The nanobody covered a largely helical surface of a bacterial phosphotransferase system protein, together with a neighbouring loop and a short piece of strand. Glutamates and lysines lined much of this surface, and a proline, a leucine and a valine formed a nonpolar patch to one side. All structures and effects on binding described here were computed rather than measured.

Target sequence: MKKINILVACGSGIATSTLAADEVKSVCQEYGIDNYQIIKSSMQELQSAAKEADVILTTSVYRGTLSKPYLSVSSFITGINEEKTRAKLGELLQEVTQSNNG

Starting nanobody sequence: EVQLVESGGGVVQPGRSLRLSCAASGFPVNRRTMHWVRQAPGKGLEWIGNIYSNGVTDYNPSLKSLVTISRDDSTNTLYLQMNSLRAEDTAIYYCAREAYNYENYRFILMYWGKGTLVTVSS

Modelled complex:
């Protein structure tokens, strides 16, 4: 099974990226995504880091254009509407897994 | 193949309740976000609400007190309960499955049923 590279792009410090990464791991476990790697970057490095990513997750608003699947996970930091974000992320990762298997 | 088949429509008197069904095949209904959308005669599409894979629901604020979305995972079926029906609720009701569109990198309502007609007649 092909490893999924999940990029977490953070606009602020290490604590924020750790919180987001922990929630991503939890979602992967819940949705049965077993073969993945989490890659962290700054928002400034996002475009360059995205080249190696299968999915791009941002902890702050990104208004640029990306040619990879992406989703905001800022709710993991705020704690507001976290359940909806977890569902969207899980569904996206399943879509990406199916695409990579095919 | 993803297929969605709505049923339960018909003629109903104002003030009554009606439950619509959407039989899903080709995927487990509890693994994707499912939506209900309606289109009244001569009007555009109106979003009613959705249910996420984890069971959380969202509703159109103007309809929230009148509708409930649920599902039965064992029968792979999505439901729309509508209460206190009014003439303006006359529409074709569609269920739709959300999916990620790799052409534009957005979630869209990618798969649709053919719809079921509800007529509320006084």
């Amino acid at each position: 099974m092909k490893k999924i590279n999940i990029l977490v792009a953070c606009g602020s410090g290490i604590a924020t990226s750790t919180l987001a990464a922990d929630e991503v791991k939890s979602v992967c476990q819940e949705y049965g995504i077993d073969n993945y790697q989490i890659i962290k970057s700054s928002m400034q490095e996002l475009q360059s880091a995205a080249k190696e990513a299968d999915v791009i997750l941002t902890t702050s608003v990104y208004r640029g254009t990306l040619s990879k699947p992406y989703l905001s996970v800022s709710s993991f930091i705020t704690g507001i509407n976290e359940e909806k974000t977890r569902a969207k992320l899980g569904e996206l990762l399943q879509e990406v897994t199916q695409s990579n298997n095919g | 193949e993803v297929q969605l088949v709505e049923s339960g429509g018909g003629v109903v008197q104002p003030g009554r309740s009606l439950r619509l069904s959407c039989a899903a095949s080709g995927f487990p209904v509890n693994r994707r976000t499912m939506h209900w959308v309606r289109q009244a005669p001569g009007k555009g599409l109106e979003w009613i609400g959705n249910i996420y894979s984890n069971g959380v629901t969202d509703y159109n604020p103007s309809l929230k007190s009148l509708v409930t979305i649920s599902r039965d995972d064992s029968t792979n079926t999505l439901y729309l309960q509508m209460n206190s029906l009014r003439a303006e609720d006359t529409a074709i009701y569609y269920c739709a499955r959300e999916a990620y569109n790799y052409e534009n990198y957005r979630f869209i309502l990618m798969y649709w049923g053919k719809g079921t007609l509800v007529t509320v007649s006084s």

Residues are numbered sequentially along each chain, without an antibody numbering scheme. In the starting model, the binder's CDR1 and CDR2 lay mainly against the target helix from E83 to E95, while CDR3 reached from that helix to target residues S67 through Y70. Each mutant was compared with the working design, meaning the best sequence up to that point.

The first mutant combined R31->H in CDR1 with S53->M in CDR2 and was predicted to weaken binding. Binder S53 had hydrogen-bonded to target Y31 and E91, whereas binder R31 had only grazed the surface. Losing the serine hydroxyl was a plausible cause, but the mutant could not be placed reliably on the target, and the effects of the two changes could not be separated.

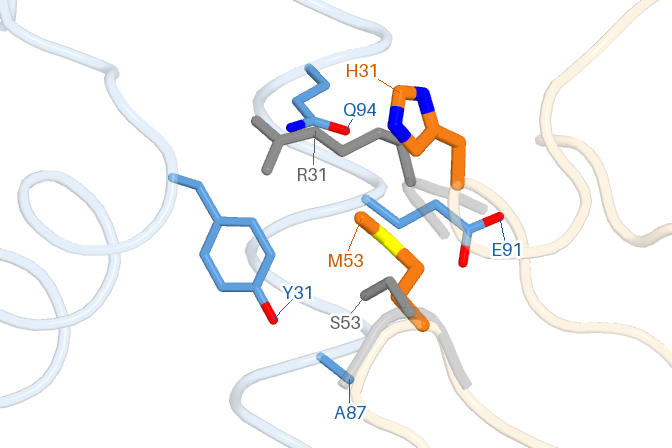
S53->M and R31->H near target Y31, A87, E91 and Q94, with old side chains in gray, new ones in orange and target residues in blue. Only one of the repeated predictions is pictured each time, with dashes for its possible hydrogen bonds; only those that persist from model to model count as bonds in the text.

With N54->F in CDR2, computed binding went down. The asparagine had hydrogen-bonded to the backbone of target E83, which a phenylalanine side chain cannot do. The modelled complex was too uncertain to show where the ring went.

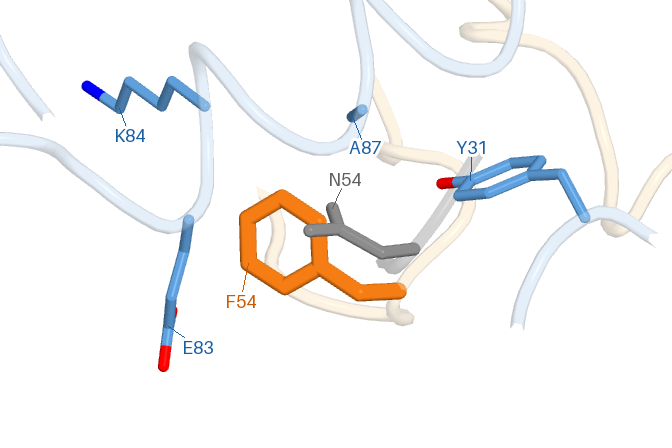
N54->F near target Y31, E83, K84 and A87.

Pairing S53->R with A99->K in CDR3 was disfavored by the calculation. Long, positive side chains replaced the serine bonded to target Y31 and E91 and an alanine that just reached target E95. Although the new charges looked complementary to those glutamates, no dependable binding arrangement emerged.

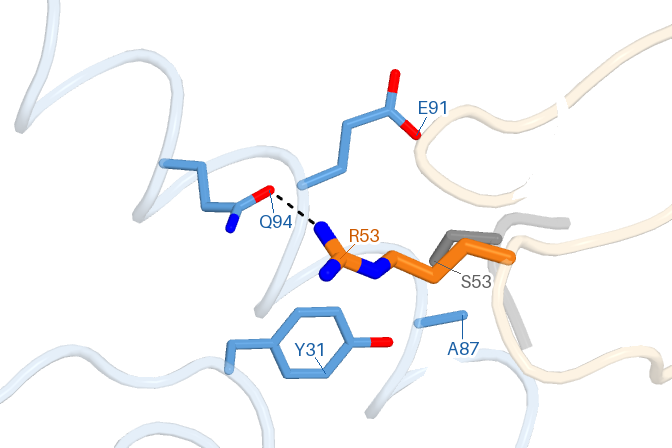
S53->R near target Y31, A87, E91 and Q94.

Y102->F in CDR3 was predicted to strengthen binding greatly. The tyrosine had rested against target P69 and hydrogen-bonded to the backbone of V96. Phenylalanine gave up that bond but packed against target P69, E95 and V96, suggesting that this patch suited a wholly nonpolar ring. Binder R106 also lost its hydrogen bond to target Y70. This mutant became the working design.

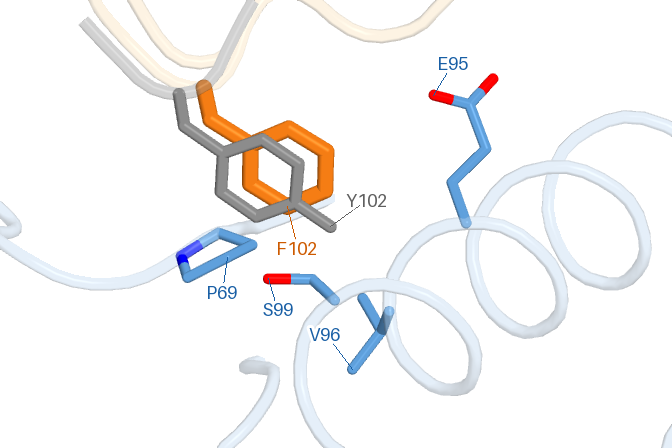
Y102->F beside target P69, E95, V96 and S99.

The modelled interface deteriorated with S53->G. Glycine only brushed target A87 and E91, and the serine's hydrogen bonds to target Y31 and E91 were gone. Small size was apparently not enough here without the hydroxyl.

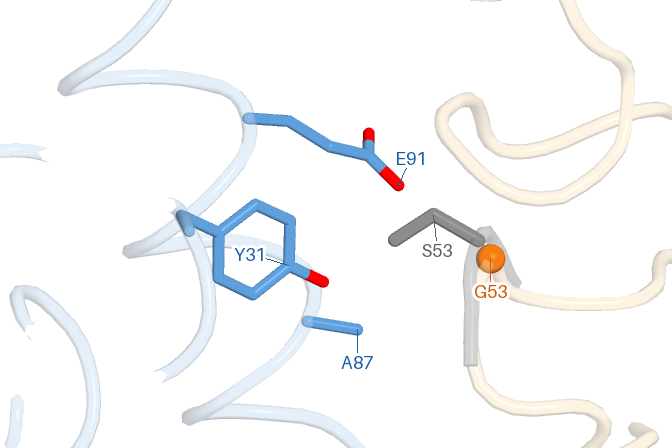
S53->G beside target Y31, A87 and E91.

R106->W in CDR3 was computed to be unfavorable. The arginine no longer had a stable target contact in the working design, and tryptophan made none either, so the contacts did not explain the result.

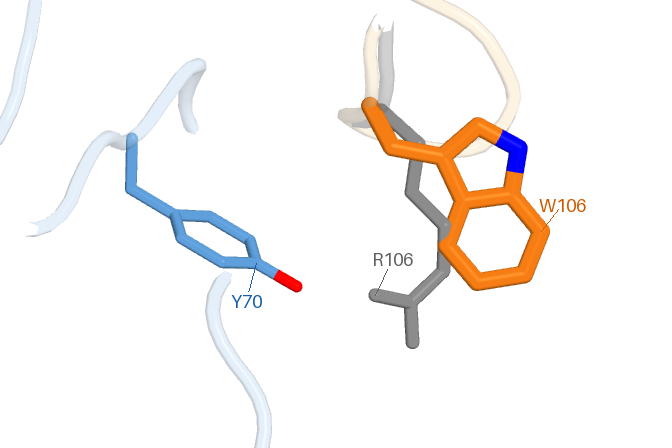
R106->W near target Y70.

Y52->F in CDR2 left computed binding essentially unchanged. Either ring lay against target K84, A87 and K88, where the alanine and the hydrocarbon stems of the lysines can offer a nonpolar surface. The hydroxyl therefore seemed dispensable, but with nothing gained, the working design kept tyrosine.

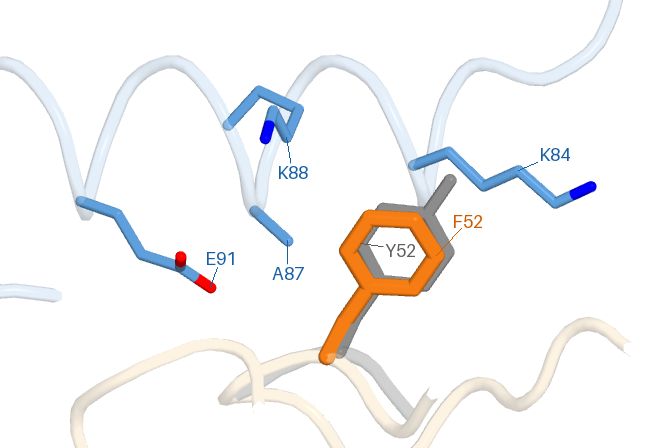
Y52->F beside target K84, A87, K88 and E91.

Computed binding fell when R32->N in CDR1 was combined with N54->I. Binder R32 had formed a salt bridge with target E95 and a hydrogen bond to Q94, while the shorter asparagine scarcely reached target E91. Binder I54 traded the hydrogen bond to the backbone of target E83 for packing against E83 and A87. Elsewhere, binder T33 gained a hydrogen bond to target K88, and binder E98 no longer sat close to the like-charged target E91. These gains apparently did not repay the lost polar contacts, though neither change could be blamed alone.

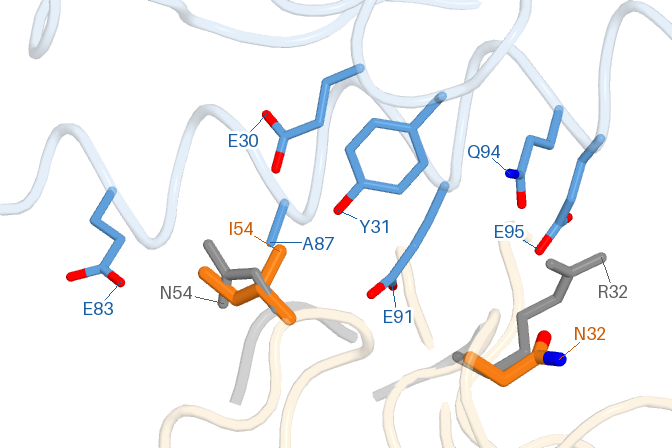
N54->I and R32->N with target E30, Y31, E83, A87, E91, Q94 and E95.

S53->R, this time by itself, was strongly disfavored by the calculation. The serine that bonded to target Y31 and E91 was gone, and the model found no trustworthy placement for the mutant. Taken with the glycine result, this suggested a site suited to a short hydrogen-bonding side chain, with too little room for arginine.

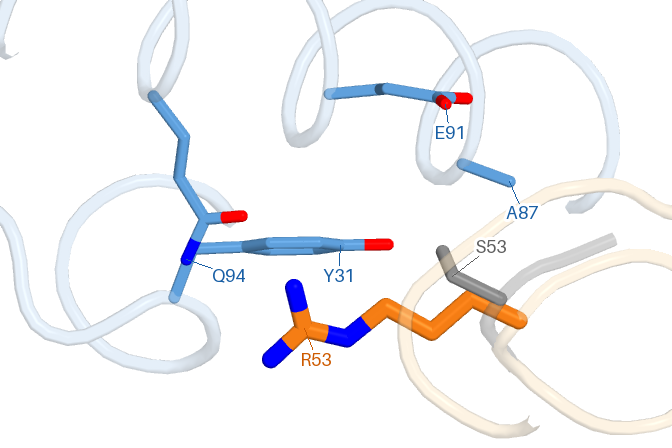
S53->R beside target Y31, A87, E91 and Q94.

The modelled interface improved with M110->A, near the end of CDR3. Neither side chain touched the target consistently, but binder F102 gained packing against target S99. The effect was probably indirect, perhaps because the smaller residue let the loop settle differently. The working design now carried both Y102->F and M110->A.

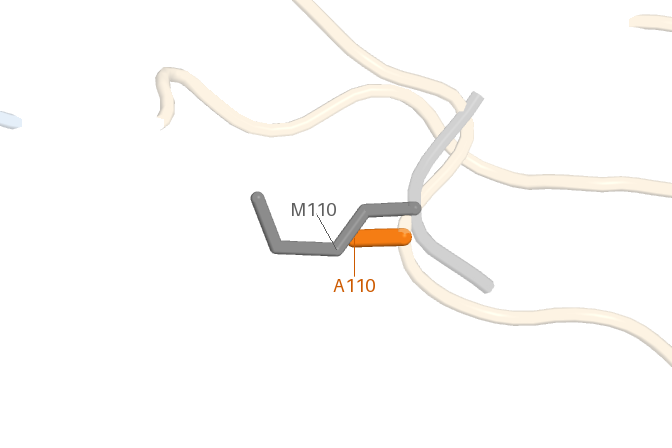
M110->A, with no target residue close enough to be drawn.

T33->I in CDR1 was predicted to weaken binding severely. Threonine had hydrogen-bonded to target E91 through both its side chain and its backbone, whereas isoleucine only leaned on target K88. The disruption spread: binder S53 lost its hydrogen bonds to E91, and binder R31 lost one it had by then formed to the backbone of target Y31. New contacts, including a salt bridge from binder R32 to E91, did not compensate. The threonine hydroxyl seemed to help hold a whole polar network around that glutamate.

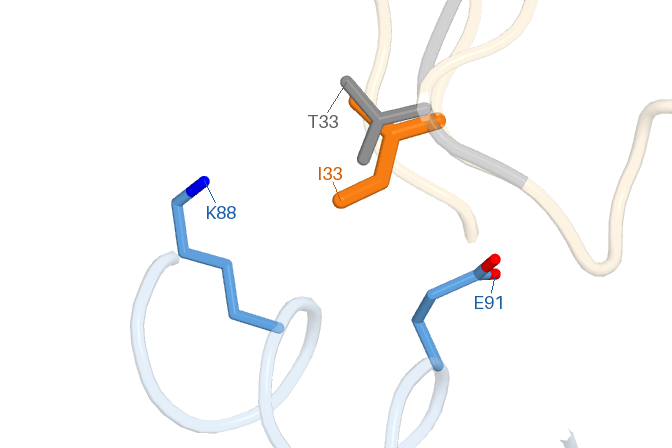
T33->I beside target K88 and E91.

With R31->K, computed binding dropped. In the working design, the arginine hydrogen-bonded to target Q94 and the backbone of target Y31. Lysine made only glancing contact with target E91 and Q94, and binder F102 lost its packing against target S99. Since the charge was preserved, the reach and hydrogen-bonding geometry of arginine's guanidinium group probably made the difference.

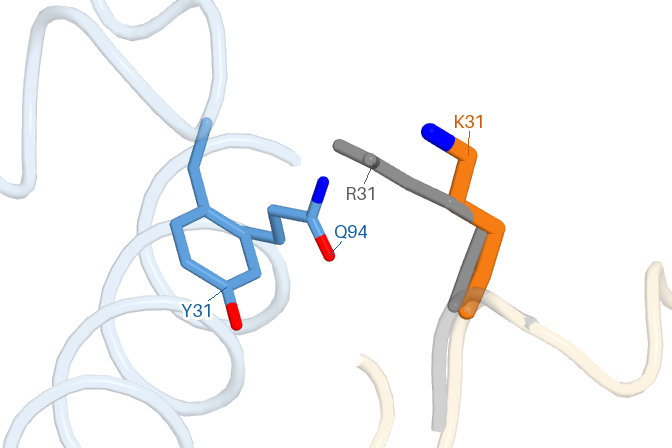
R31->K beside target Y31 and Q94.

A99->L was computed to be highly unfavorable. Leucine packed against target E95, which alanine had hardly touched, but its neighbours lost ground. Binder Y100 came away from E95, binder F107 from target L92, and binder R31 lost its bond to the backbone of target Y31. The added bulk may have wedged the surfaces apart, gaining a local contact at the expense of the wider fit.

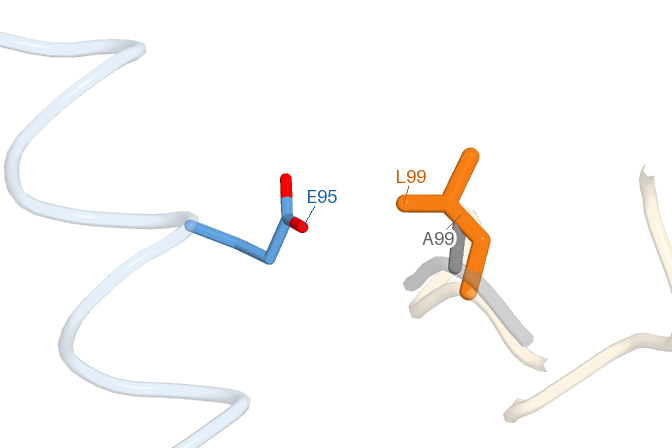
A99->L beside target E95.

The modelled interface deteriorated sharply with R32->K plus Y100->H. Binder R32 had hydrogen-bonded to target Q94 and Q98 and formed a salt bridge with E95, and lysine kept none of these. In CDR3, histidine still lay against target P69 and L92 and made a backbone hydrogen bond to E95, but it lacked the tyrosine's packing on E95 and its bond to the backbone of target Y70. Binder R31 also lost its bond to target Y31. Either change, or both, could have driven the decline.

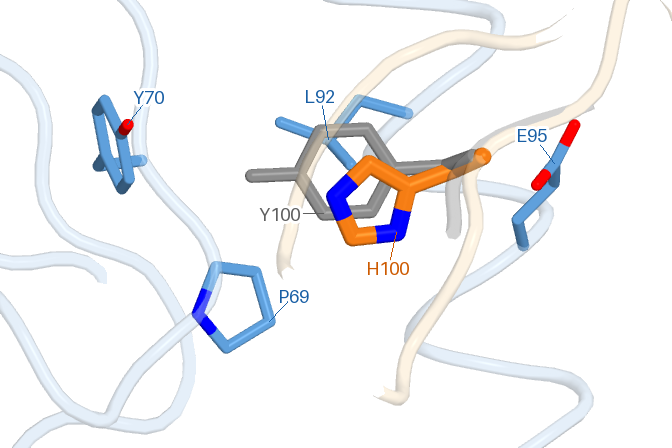
Y100->H beside target P69, Y70, L92 and E95.

Together, M34->L in CDR1 and T57->L in CDR2 were favored by the calculation. Neither position had a lasting target contact before or after, although binder F107 gained packing against target E91. Both sat next to contacting residues and may have adjusted how the loops were supported, but their separate contributions were unknown. Both changes entered the working design.

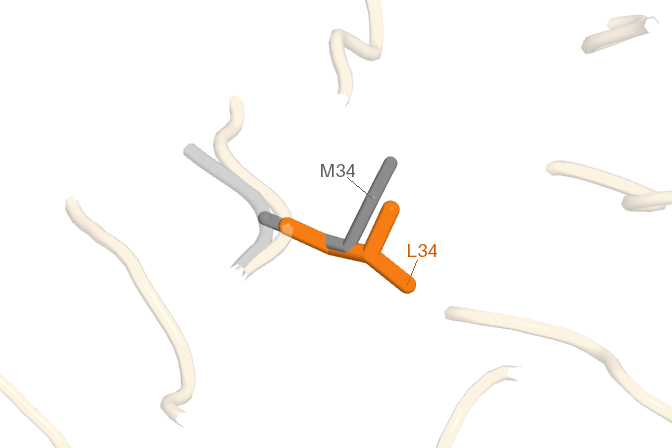
M34->L, with no target residue near enough to be shown.

F102->Q was predicted to weaken binding. The ring had packed against target P69, E95, V96 and S99, while glutamine only skimmed P69 and S99. A flexible, polar side chain probably covered this patch poorly, consistent with the earlier preference for phenylalanine over tyrosine. The working design kept F102.

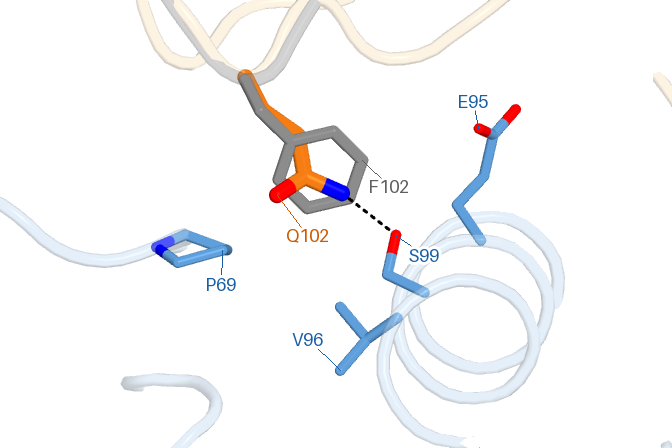
F102->Q beside target P69, E95, V96 and S99.

The best design overall carried M34->L, T57->L, Y102->F and M110->A. Its computed binding was far better than that of the start, and its interface was predicted with confidence.

Final nanobody sequence: EVQLVESGGGVVQPGRSLRLSCAASGFPVNRRTLHWVRQAPGKGLEWIGNIYSNGVLDYNPSLKSLVTISRDDSTNTLYLQMNSLRAEDTAIYYCAREAYNFENYRFILAYWGKGTLVTVSS

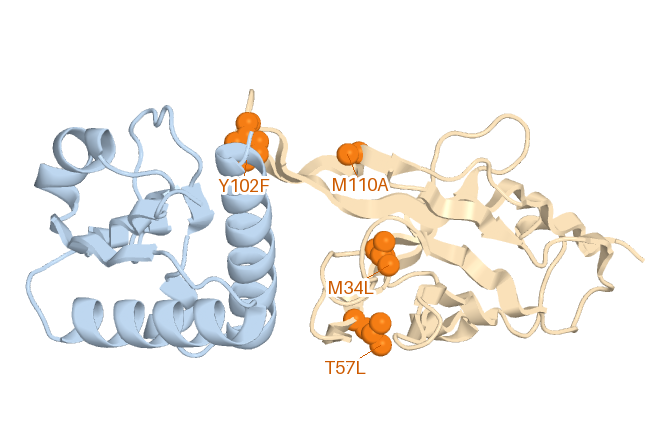
The whole final complex, with the target in pale blue, the binder in pale orange and the side chains that differ from the start as orange spheres.

Against this target, the predictions favored a binder that combined a close-fitting polar network with aromatic packing. Short hydroxyl side chains at binder T33 and S53 held target E91, and binder N54 bonded to the backbone of target E83. Arginines suited binder positions 31 and 32, together reaching target Y31, Q94, E95 and Q98. Binder D58, R97 and E98 formed salt bridges with target K84, E95 and K88, respectively, though they were never varied. Phenylalanine was preferred at binder position 102, over target P69 and V96, while either tyrosine or phenylalanine served at 52. The rings of binder Y100, Y105 and F107 covered the surface from the target loop to L92.

The predictions argued against removing the hydroxyls at binder positions 33 and 53, adding bulk at 53, 54 or 99, placing a polar group at 102, or treating lysine as equivalent to arginine at 31. Positions without steady target contact mattered too: the calculation favored arginine over tryptophan at 106, alanine at 110, and the pair of leucines at 34 and 57.